# Substitutions in a nanobody modelled against a Flavobacterium DUF5666 protein

The target was a DUF5666 domain-containing protein from Flavobacterium, possibly a single domain of it. Its site consisted mainly of loops, flanked by a helix and a strand.

Target sequence: MKKVLVLLVFFAFAETFAQDTISTKVITNFIGKDKFVKGKVVGVRKSTETNLITLNIDVAFPNNIFSVVVSEKLLNRLKIDYNKLKDKNIVVKGVIVNGKESGGLPSIINPQKFAIVK

Starting nanobody (VHH), 124 residues: EVQLVESGGGLVRAGGSLRLSCAASLRTRNVNILAMGWFRQDPGKEREFVAAIGWRGSDTSYPDSVKGRFTISKDNARNAVYLQMNNLKPEDTAVYYCAVRMLSLRVGEITHYWGQGTQVTVSS

In silico complex, binder last:
């Protein structure tokens, strides 16, 4: 009885999380929307002028589709070394902007939530 | 939504150089140019990626087959991209297509557009 109840509760939580998170494959459908976005960091670049870190998610330049732009300060508060982010899976939450501020690519800038996931 | 005009192709001997140029004319302001670049194609084969440059920033990408010999550059004010091709080899013979990668804000899609192509022929 306990194992059956625990399984049902765990299954419900997993479904709720999955329904709230989008993949980068549909990113252009959600420009202007505040979403959880999941993906793999495939490129990392730091601007020496702004100290902003740009993360390309799922697809590297030149075919990139989505980026996350974070301050080095934010990553330091999270105890994250940006040099170790490549190949990590992440989840971020924020408004997906049309990319004027990030080179024209759909992006989340200074996300409200940032987590490395397994 | 865009017109691409290539120039600079021609006949050159192996070891020679050519510079390709491409200008983009936008028909609407409802687009973000993401990158411009070059592809090439032999008859009966798939198009092969040659070079790309990011439209904002300085990212470039080349396949190993041209790395160190070809250099892509841009002029954002003219909406133009250039390909400097050095130490040309017979296997570089192809039709070269300028390409632009864009986000259409009206449709919400990322698409490629390319021009008519320019012939590059490298003789031994």
């Amino acid at each position: 009885m306990k194992k059956v109840l625990v399984l049902l509760v765990f299954f419900a939580f997993a479904e709720t999380f999955a329904q709230d998170t989008i993949s980068t494959k549909v990113i252009t459908n959600f420009i202007g929307k505040d979403k959880f976005v999941k993906g793999k960091v495939v490129g990392v670049r730091k601007s020496t002028e702004t100290n902003l870190i740009t993360l390309n998610i799922d697809v590297a330049f030149p075919n990139n589709i989505f980026s996350v732009v974070v301050s080095e300060k934010l990553l330091n508060r999270l105890k994250i070394d940006y040099n170790k982010l490549k190949d990590k899976n992440i989840v971020v939450k924020g408004v997906i902007v049309n990319g004027k501020e990030s080179g024209g690519l759909p992006s989340i800038i200074n996300p409200q939530k940032f987590a490395i996931v397994k | 939504e865009v017109q691409l005009v290539e120039s600079g192709g021609g006949l050159v001997r192996a070891g020679g150089s050519l510079r390709l140029s491409c200008a983009a004319s936008l028909r609407t302001r409802n687009v973000n140019i993401l990158a411009m670049g070059w592809f090439r194609q032999d008859p009966g084969k798939e198009r092969e990626f040659v070079a790309a440059i990011g439209w904002r920033g300085s990212d470039t990408s080349y396949p190993d087959s041209v790395k160190g010999r070809f250099t892509i550059s841009k002029d954002n004010a003219r909406n133009a991209v250039y390909l400097q091709m050095n130490n040309l080899k017979p296997e570089d013979t192809a039709v070269y297509y300028c390409a632009v990668r864009m986000l259409s804000l009206r449709v919400g899609e990322i698409t490629h557009y390319w021009g008519q192509g320019t012939q590059v022929t490298v003789s031994s």

Numbering was sequential along each chain rather than by an antibody scheme. All structures and reported effects were computed, not measured.

Initially, the binder's CDR1 lay against target Gly104 and Leu105, its CDR2 mainly against target Arg45, Phe61 and Pro62, and its CDR3 against target Thr28, Asn63 to Ile65, and Pro106. Each variant was made from, and compared with, the baseline, meaning the best design up to that point.

## 1. Position 109

The CDR3 substitution p.Glu109Lys ranked better and entered the baseline. Neither glutamate nor lysine touched the target consistently, so the contacts did not explain the benefit of reversing this charge.

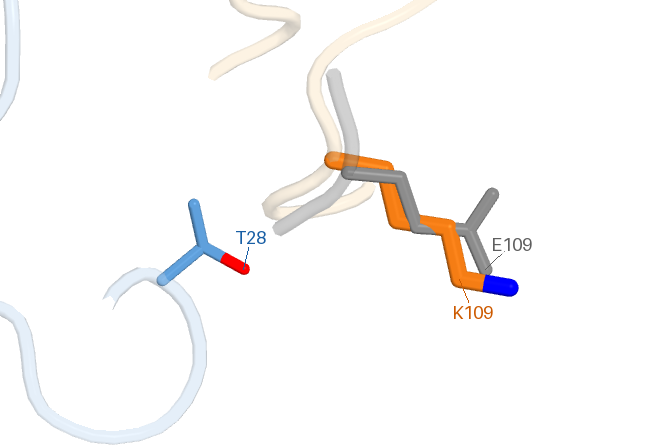
Binder p.Glu109Lys is shown with target Thr28, with the old side chain gray, the new one orange and target residues blue. These views use one predicted model apiece and draw its polar contacts as dashes; the text counts only contacts that most of the models share.

## 2. Position 59

In CDR2, p.Asp59Arg was predicted to bind worse and was discarded. Aspartate had formed a salt bridge with target Arg45 and rested on target Phe61. Arginine touched both but brought two positive charges together, a likely source of repulsion. Binder Ala52 also lost contact with Phe61.

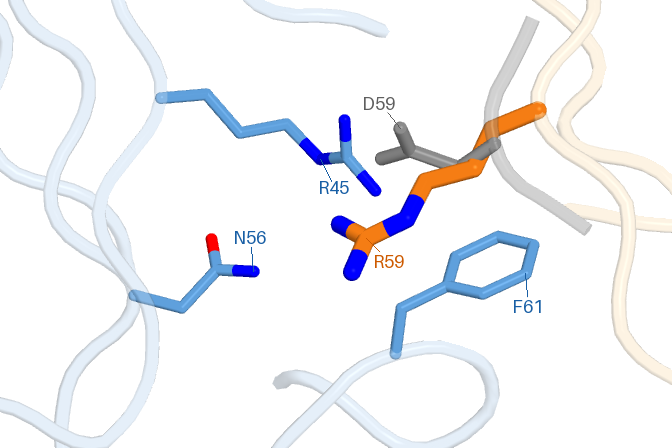
Binder p.Asp59Arg is shown with target Arg45, Asn56 and Phe61.

## 3. Position 32

With p.Asn32His in CDR1, the design ranked far worse, and the baseline stood. Asparagine had lain against target Gly104 and hydrogen-bonded to its backbone. The variant could not be placed reliably, perhaps because a rigid ring could not reproduce the small amide's close fit.

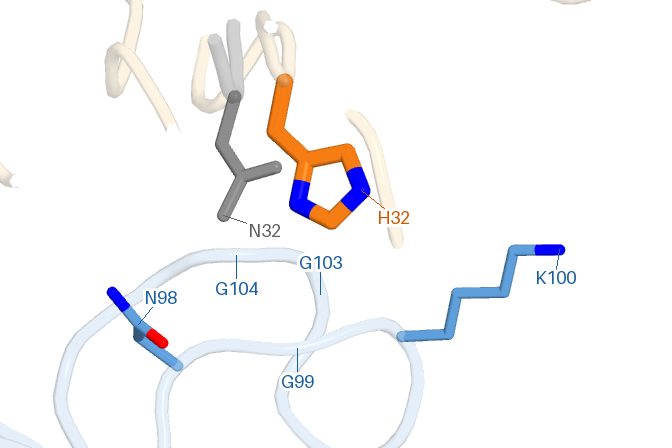
Binder p.Asn32His is shown with target Asn98, Gly99, Lys100, Gly103 and Gly104.

## 4. Positions 108, 110 and 112

The CDR3 combination of p.Gly108Leu, p.Ile110Leu and p.His112Asn ranked worse and was dropped. Leu108 kept the backbone hydrogen bond to target Thr28, and Leu110 still touched target Thr28 and Ile65. Asn112 grazed target Asn63, where histidine had made no stable contact. Binder Leu103 replaced binder Leu105 against target Asn98, and binder Asp59 settled against target Arg45. These modest changes identified no clear cause.

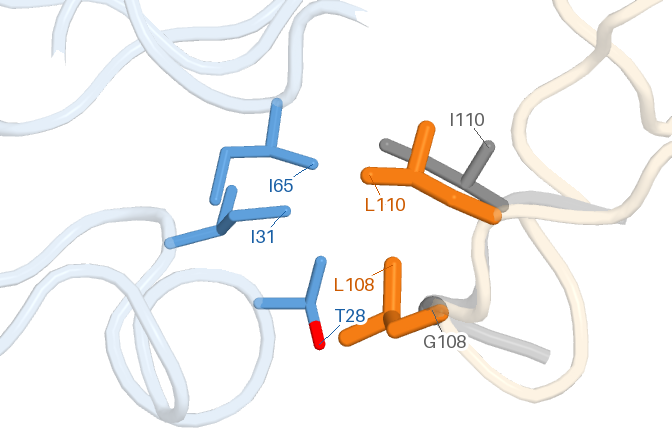
Binder p.Ile110Leu and p.Gly108Leu are shown with target Thr28, Ile31 and Ile65.

## 5. Positions 32, 52 and 105

Together, p.Asn32Gln, p.Ala52Arg and p.Leu105Asn, one in each CDR, were predicted to bind far worse and were not kept. The original residues had contacted target Gly104, Phe61 and Pro62, and Asn98, respectively. No dependable binding mode emerged. Arginine may have crowded the target's Phe61 and Pro62 rings, or glutamine overreached Gly104, but neither was tested alone.

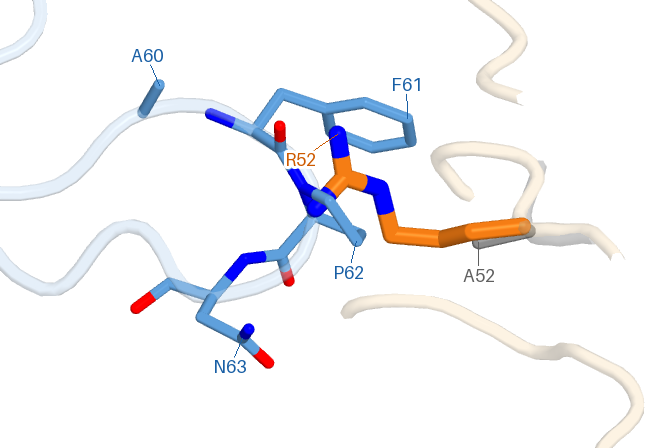
Binder p.Ala52Arg is shown with target Ala60, Phe61, Pro62 and Asn63, with the variant overlaid on the earlier pose.

## 6. Position 103

The variant carrying p.Leu103Met in CDR3 ranked far worse and was set aside. Methionine kept leucine's contact with target Pro106 and also reached target Gly104. However, binder Asn32 lost its hydrogen bond to Gly104, and binder Gly108 and Ile110 left target Thr28. The longer, unbranched chain may have disturbed its neighbours' seating.

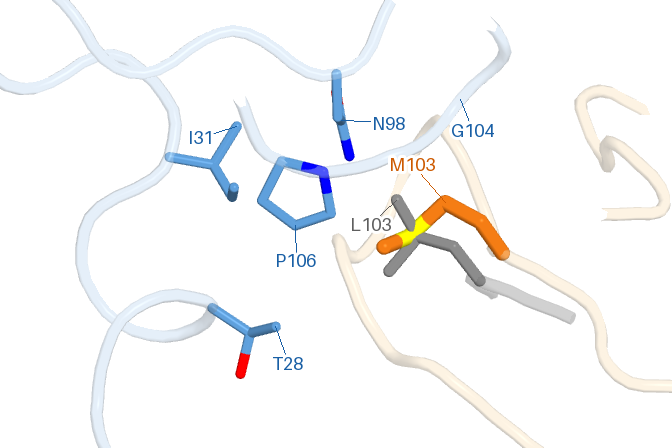
Binder p.Leu103Met is shown with target Thr28, Ile31, Asn98, Gly104 and Pro106.

## 7. Position 101

Introducing p.Arg101Tyr into CDR3 gave a far worse ranking, leaving the baseline unchanged. Arginine had rested on target Asn63 and hydrogen-bonded to the backbone of target Asn63 and Asn64. The variant's position on the target was uncertain. Tyrosine probably could not replace a flexible, charged group that donates to several carbonyls at once.

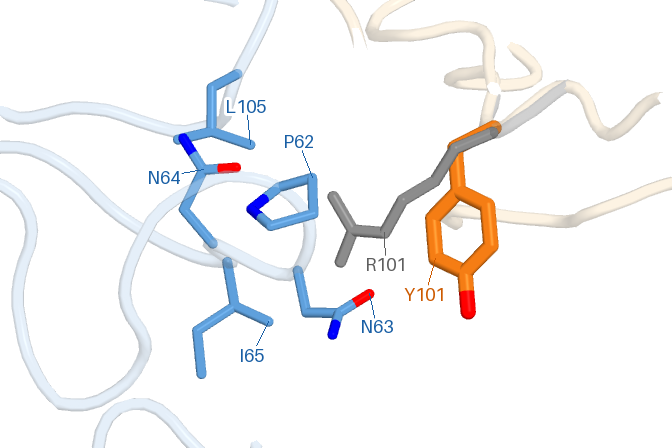
Binder p.Arg101Tyr is shown with target Pro62, Asn63, Asn64, Ile65 and Leu105, with the variant overlaid on the earlier pose.

## 8. Positions 59, 101 and 103

Combining p.Asp59Glu, p.Arg101Ser and p.Leu103Pro produced a variant predicted to bind far worse, which was discarded. The original residues had engaged target Arg45 and Phe61, Asn63 and Asn64, and Pro106, respectively. No reliable complex was obtained. Glutamate preserved the charge, but serine lacked arginine's reach and proline could have bent CDR3. Their contributions could not be separated.

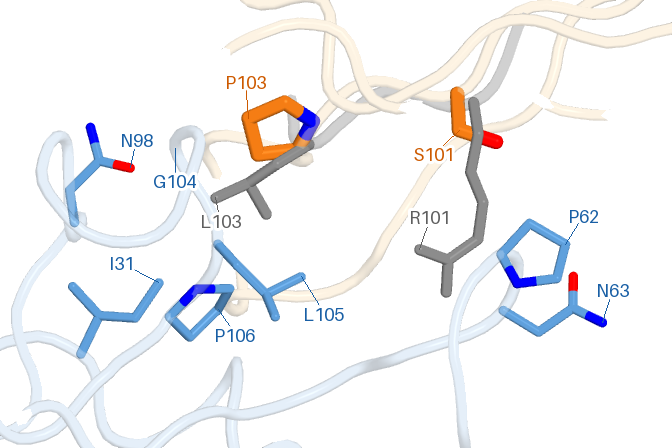
Binder p.Arg101Ser and p.Leu103Pro are shown with target Ile31, Pro62, Asn63, Asn98, Gly104, Leu105 and Pro106, with the variant overlaid on the earlier pose.

## 9. Position 101

The substitution p.Arg101Lys ranked worse and was not adopted. Lysine hydrogen-bonded to the backbone of target Pro62 and Asn64 and to the Asn64 side chain, but lacked arginine's contacts with target Asn63. Binder Leu105 also left target Asn98. A positive donor apparently preserved the pose, while arginine's broad, flat guanidinium suited the loop better.

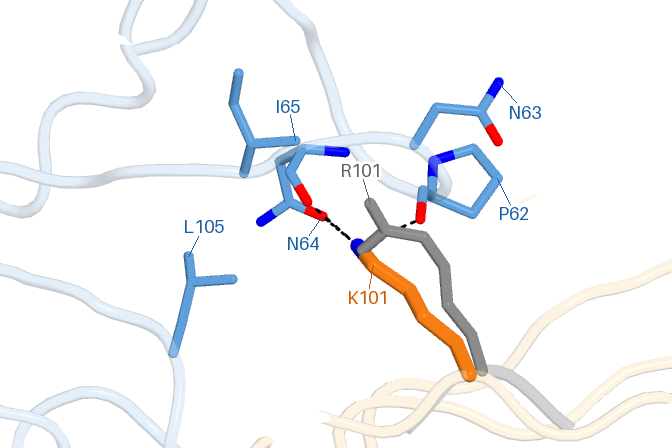
Binder p.Arg101Lys is shown with target Pro62, Asn63, Asn64, Ile65 and Leu105.

## 10. Position 103

A design with p.Leu103Arg was predicted to bind far worse and went no further. Leucine had touched only target Pro106. Arginine also reached target Lys100 and Leu105 and hydrogen-bonded to target Asn98 and Gly104. The pose shifted: binder Ala35 met target Phe61 and binder Arg101 bonded to target Pro62, but binder Asn32 lost Gly104 and binder Leu105 lost Asn98. Like methionine, arginine seemed to reach Gly104 at the expense of Asn32.

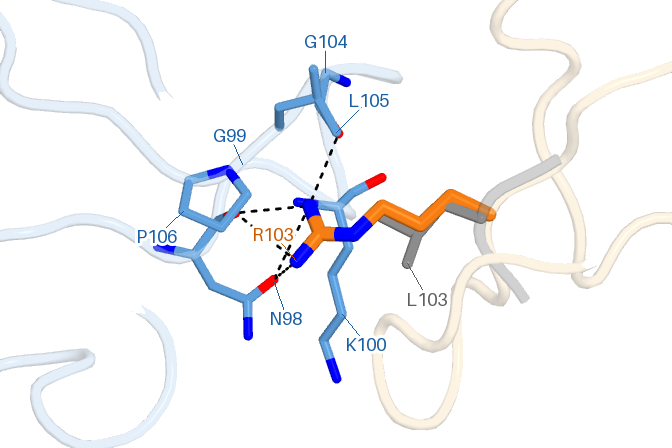
Binder p.Leu103Arg is shown with target Asn98, Gly99, Lys100, Gly104, Leu105 and Pro106, with the old binder overlaid on the new pose.

## 11. Position 112

With p.His112Trp in CDR3, the variant ranked better and became the baseline. Histidine had made no lasting contact, whereas tryptophan lay against target Pro62 and hydrogen-bonded to target Asn63. Binder Arg101 gained a bond to the Pro62 backbone, and binder Ile110 reached target Pro106. The indole plausibly suited this spot by offering both a broad nonpolar face and an NH donor.

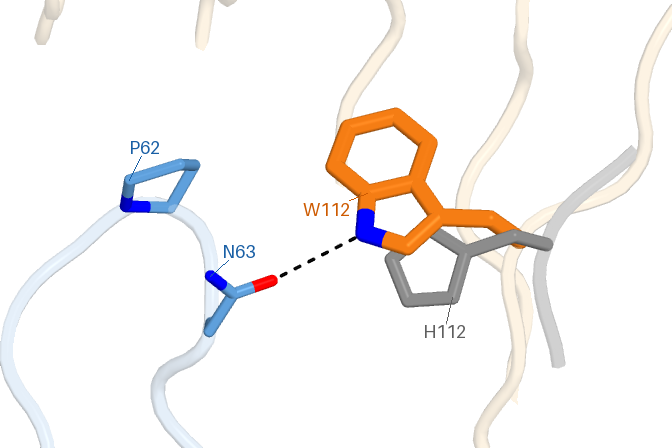
Binder p.His112Trp is shown with target Pro62 and Asn63.

## 12. Positions 34, 54 and 59

The set of p.Leu34Phe in CDR1 with p.Gly54Glu and p.Asp59Ser in CDR2 ranked far worse and was dropped. Phe34 added target Gly103 to leucine's contacts with target Gly104 and Leu105. Glu54 formed a salt bridge with target Arg45 and pressed on target Phe61, which glycine had only brushed. Ser59, like aspartate, touched Phe61. However, binder Asn32 lost its hold on target Asn98 and Gly104. Crowding by the nearby Phe34 was a possible, untested cause.

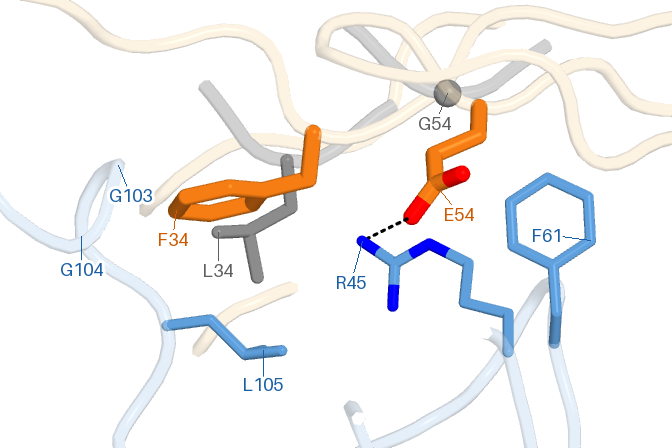
Binder p.Leu34Phe and p.Gly54Glu are shown with target Arg45, Phe61, Gly103, Gly104 and Leu105.

## 13. Position 57

In CDR2, p.Gly57Asn ranked about the same, so the baseline was retained. Asparagine rested against target Arg45, where glycine had made no consistent contact. Without a hydrogen bond or an opposite charge, this contact apparently added little.

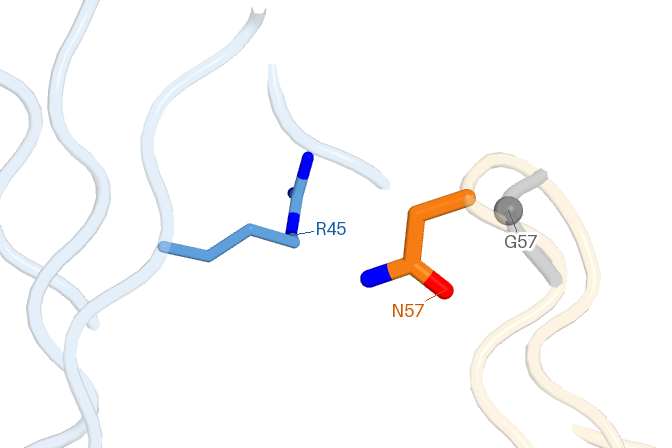
Binder p.Gly57Asn is shown with target Arg45.

## 14. Position 101

The variant p.Arg101Met was predicted to bind far worse and was not kept. Arginine had bonded to the backbone of target Pro62, Asn63 and Asn64, whereas the variant had no trustworthy pose. Methionine is long and flexible but uncharged and lacks a side-chain donor. Alongside the tyrosine and lysine results, this suggested that the loop needed a positively charged donor.

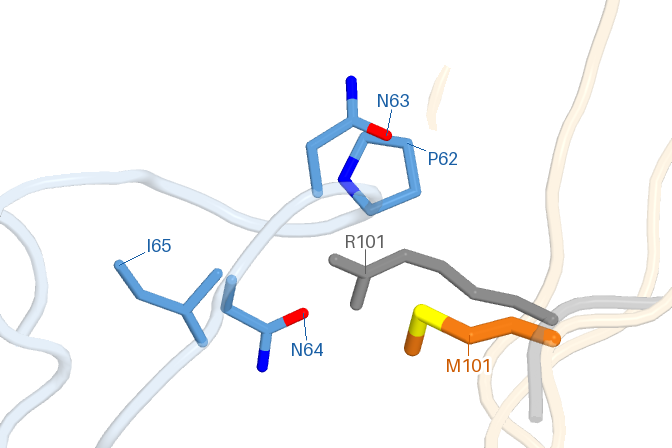
Binder p.Arg101Met is shown with target Pro62, Asn63, Asn64 and Ile65, with the variant overlaid on the earlier pose.

## 15. Position 105

Alone, p.Leu105Asn left the ranking essentially unchanged and was not carried forward. A hydrogen bond to target Asn98 replaced leucine's nonpolar contact, and binder Leu103 also touched Asn98. This tolerance suggested that the other substitutions accounted for the loss in variant 5, although the baselines differed.

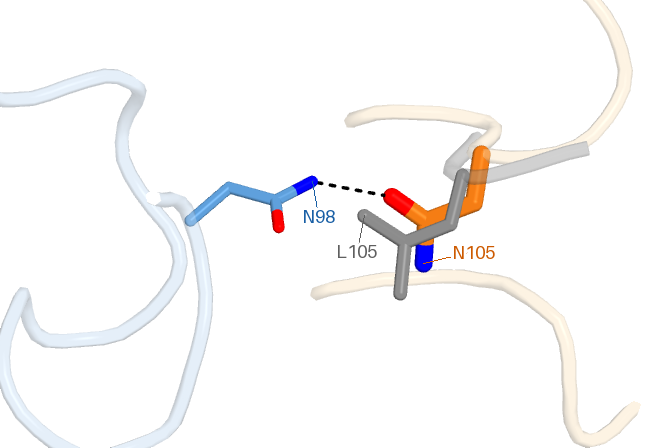
Binder p.Leu105Asn is shown with target Asn98.

## 16. Positions 57, 108 and 111

Together, p.Gly57Asn, p.Gly108Pro and p.Thr111Lys ranked better and entered the baseline. Asn57 only skimmed target Arg45, and neither threonine nor lysine at 111 made a stable contact. Pro108 kept glycine's backbone hydrogen bond to target Thr28 and added contact through its ring. Proline may also have stiffened CDR3. Asn57 alone had been neutral, but the effects of Pro108 and Lys111 were not isolated.

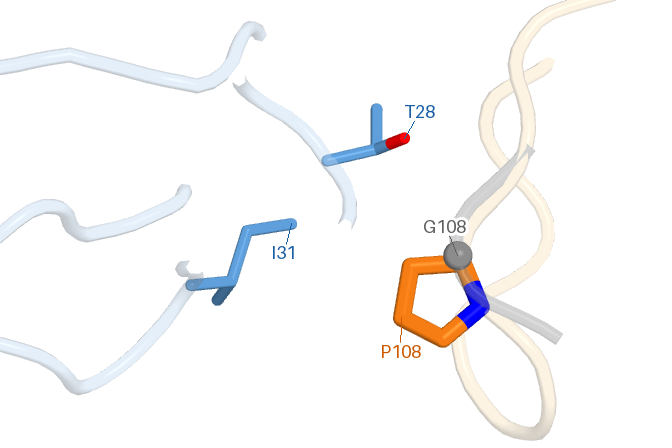
Binder p.Gly108Pro is shown with target Thr28 and Ile31.

## The best design and what the predictions favored

The best design carried p.Gly57Asn, p.Gly108Pro, p.Glu109Lys, p.Thr111Lys and p.His112Trp. It ranked far better than the start, and its interface was predicted with confidence.

Final sequence: EVQLVESGGGLVRAGGSLRLSCAASLRTRNVNILAMGWFRQDPGKEREFVAAIGWRNSDTSYPDSVKGRFTISKDNARNAVYLQMNNLKPEDTAVYYCAVRMLSLRVPKIKWYWGQGTQVTVSS

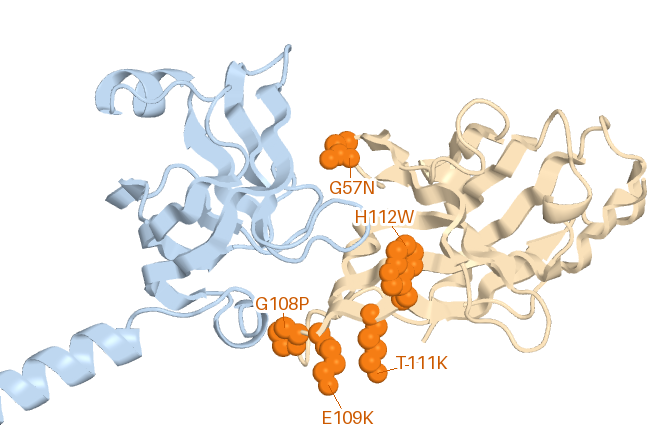
The whole final complex is shown with the target pale blue, the binder pale orange and side chains differing from the start as orange spheres.

On the target's Pro62 to Asn64 loop, the predictions favored arginine at binder 101, bonding to the backbone, and tryptophan at 112, covering Pro62 and bonding to Asn63. At target Gly104 they favored the small amide of binder Asn32, with the branched, nonpolar Leu103 nearby on target Ile31 and Pro106. The best design kept binder Leu34 against target Gly104 and Leu105, and covered target Phe61 and Pro62 with binder Ala35, Phe49, Ala52 and Ser61. Its acidic Asp59 paired with target Arg45, and its Pro108 and Ile110 met target Thr28. Lysine was preferred to glutamate at binder 109 for reasons unseen, and positions 57 and 105 tolerated asparagine.

The predictions disfavored a positive charge at binder 59, any tested replacement of Arg101 or Asn32, and longer side chains at 103. Added contacts did not compensate in any variant where binder Asn32 lost its bond to target Gly104.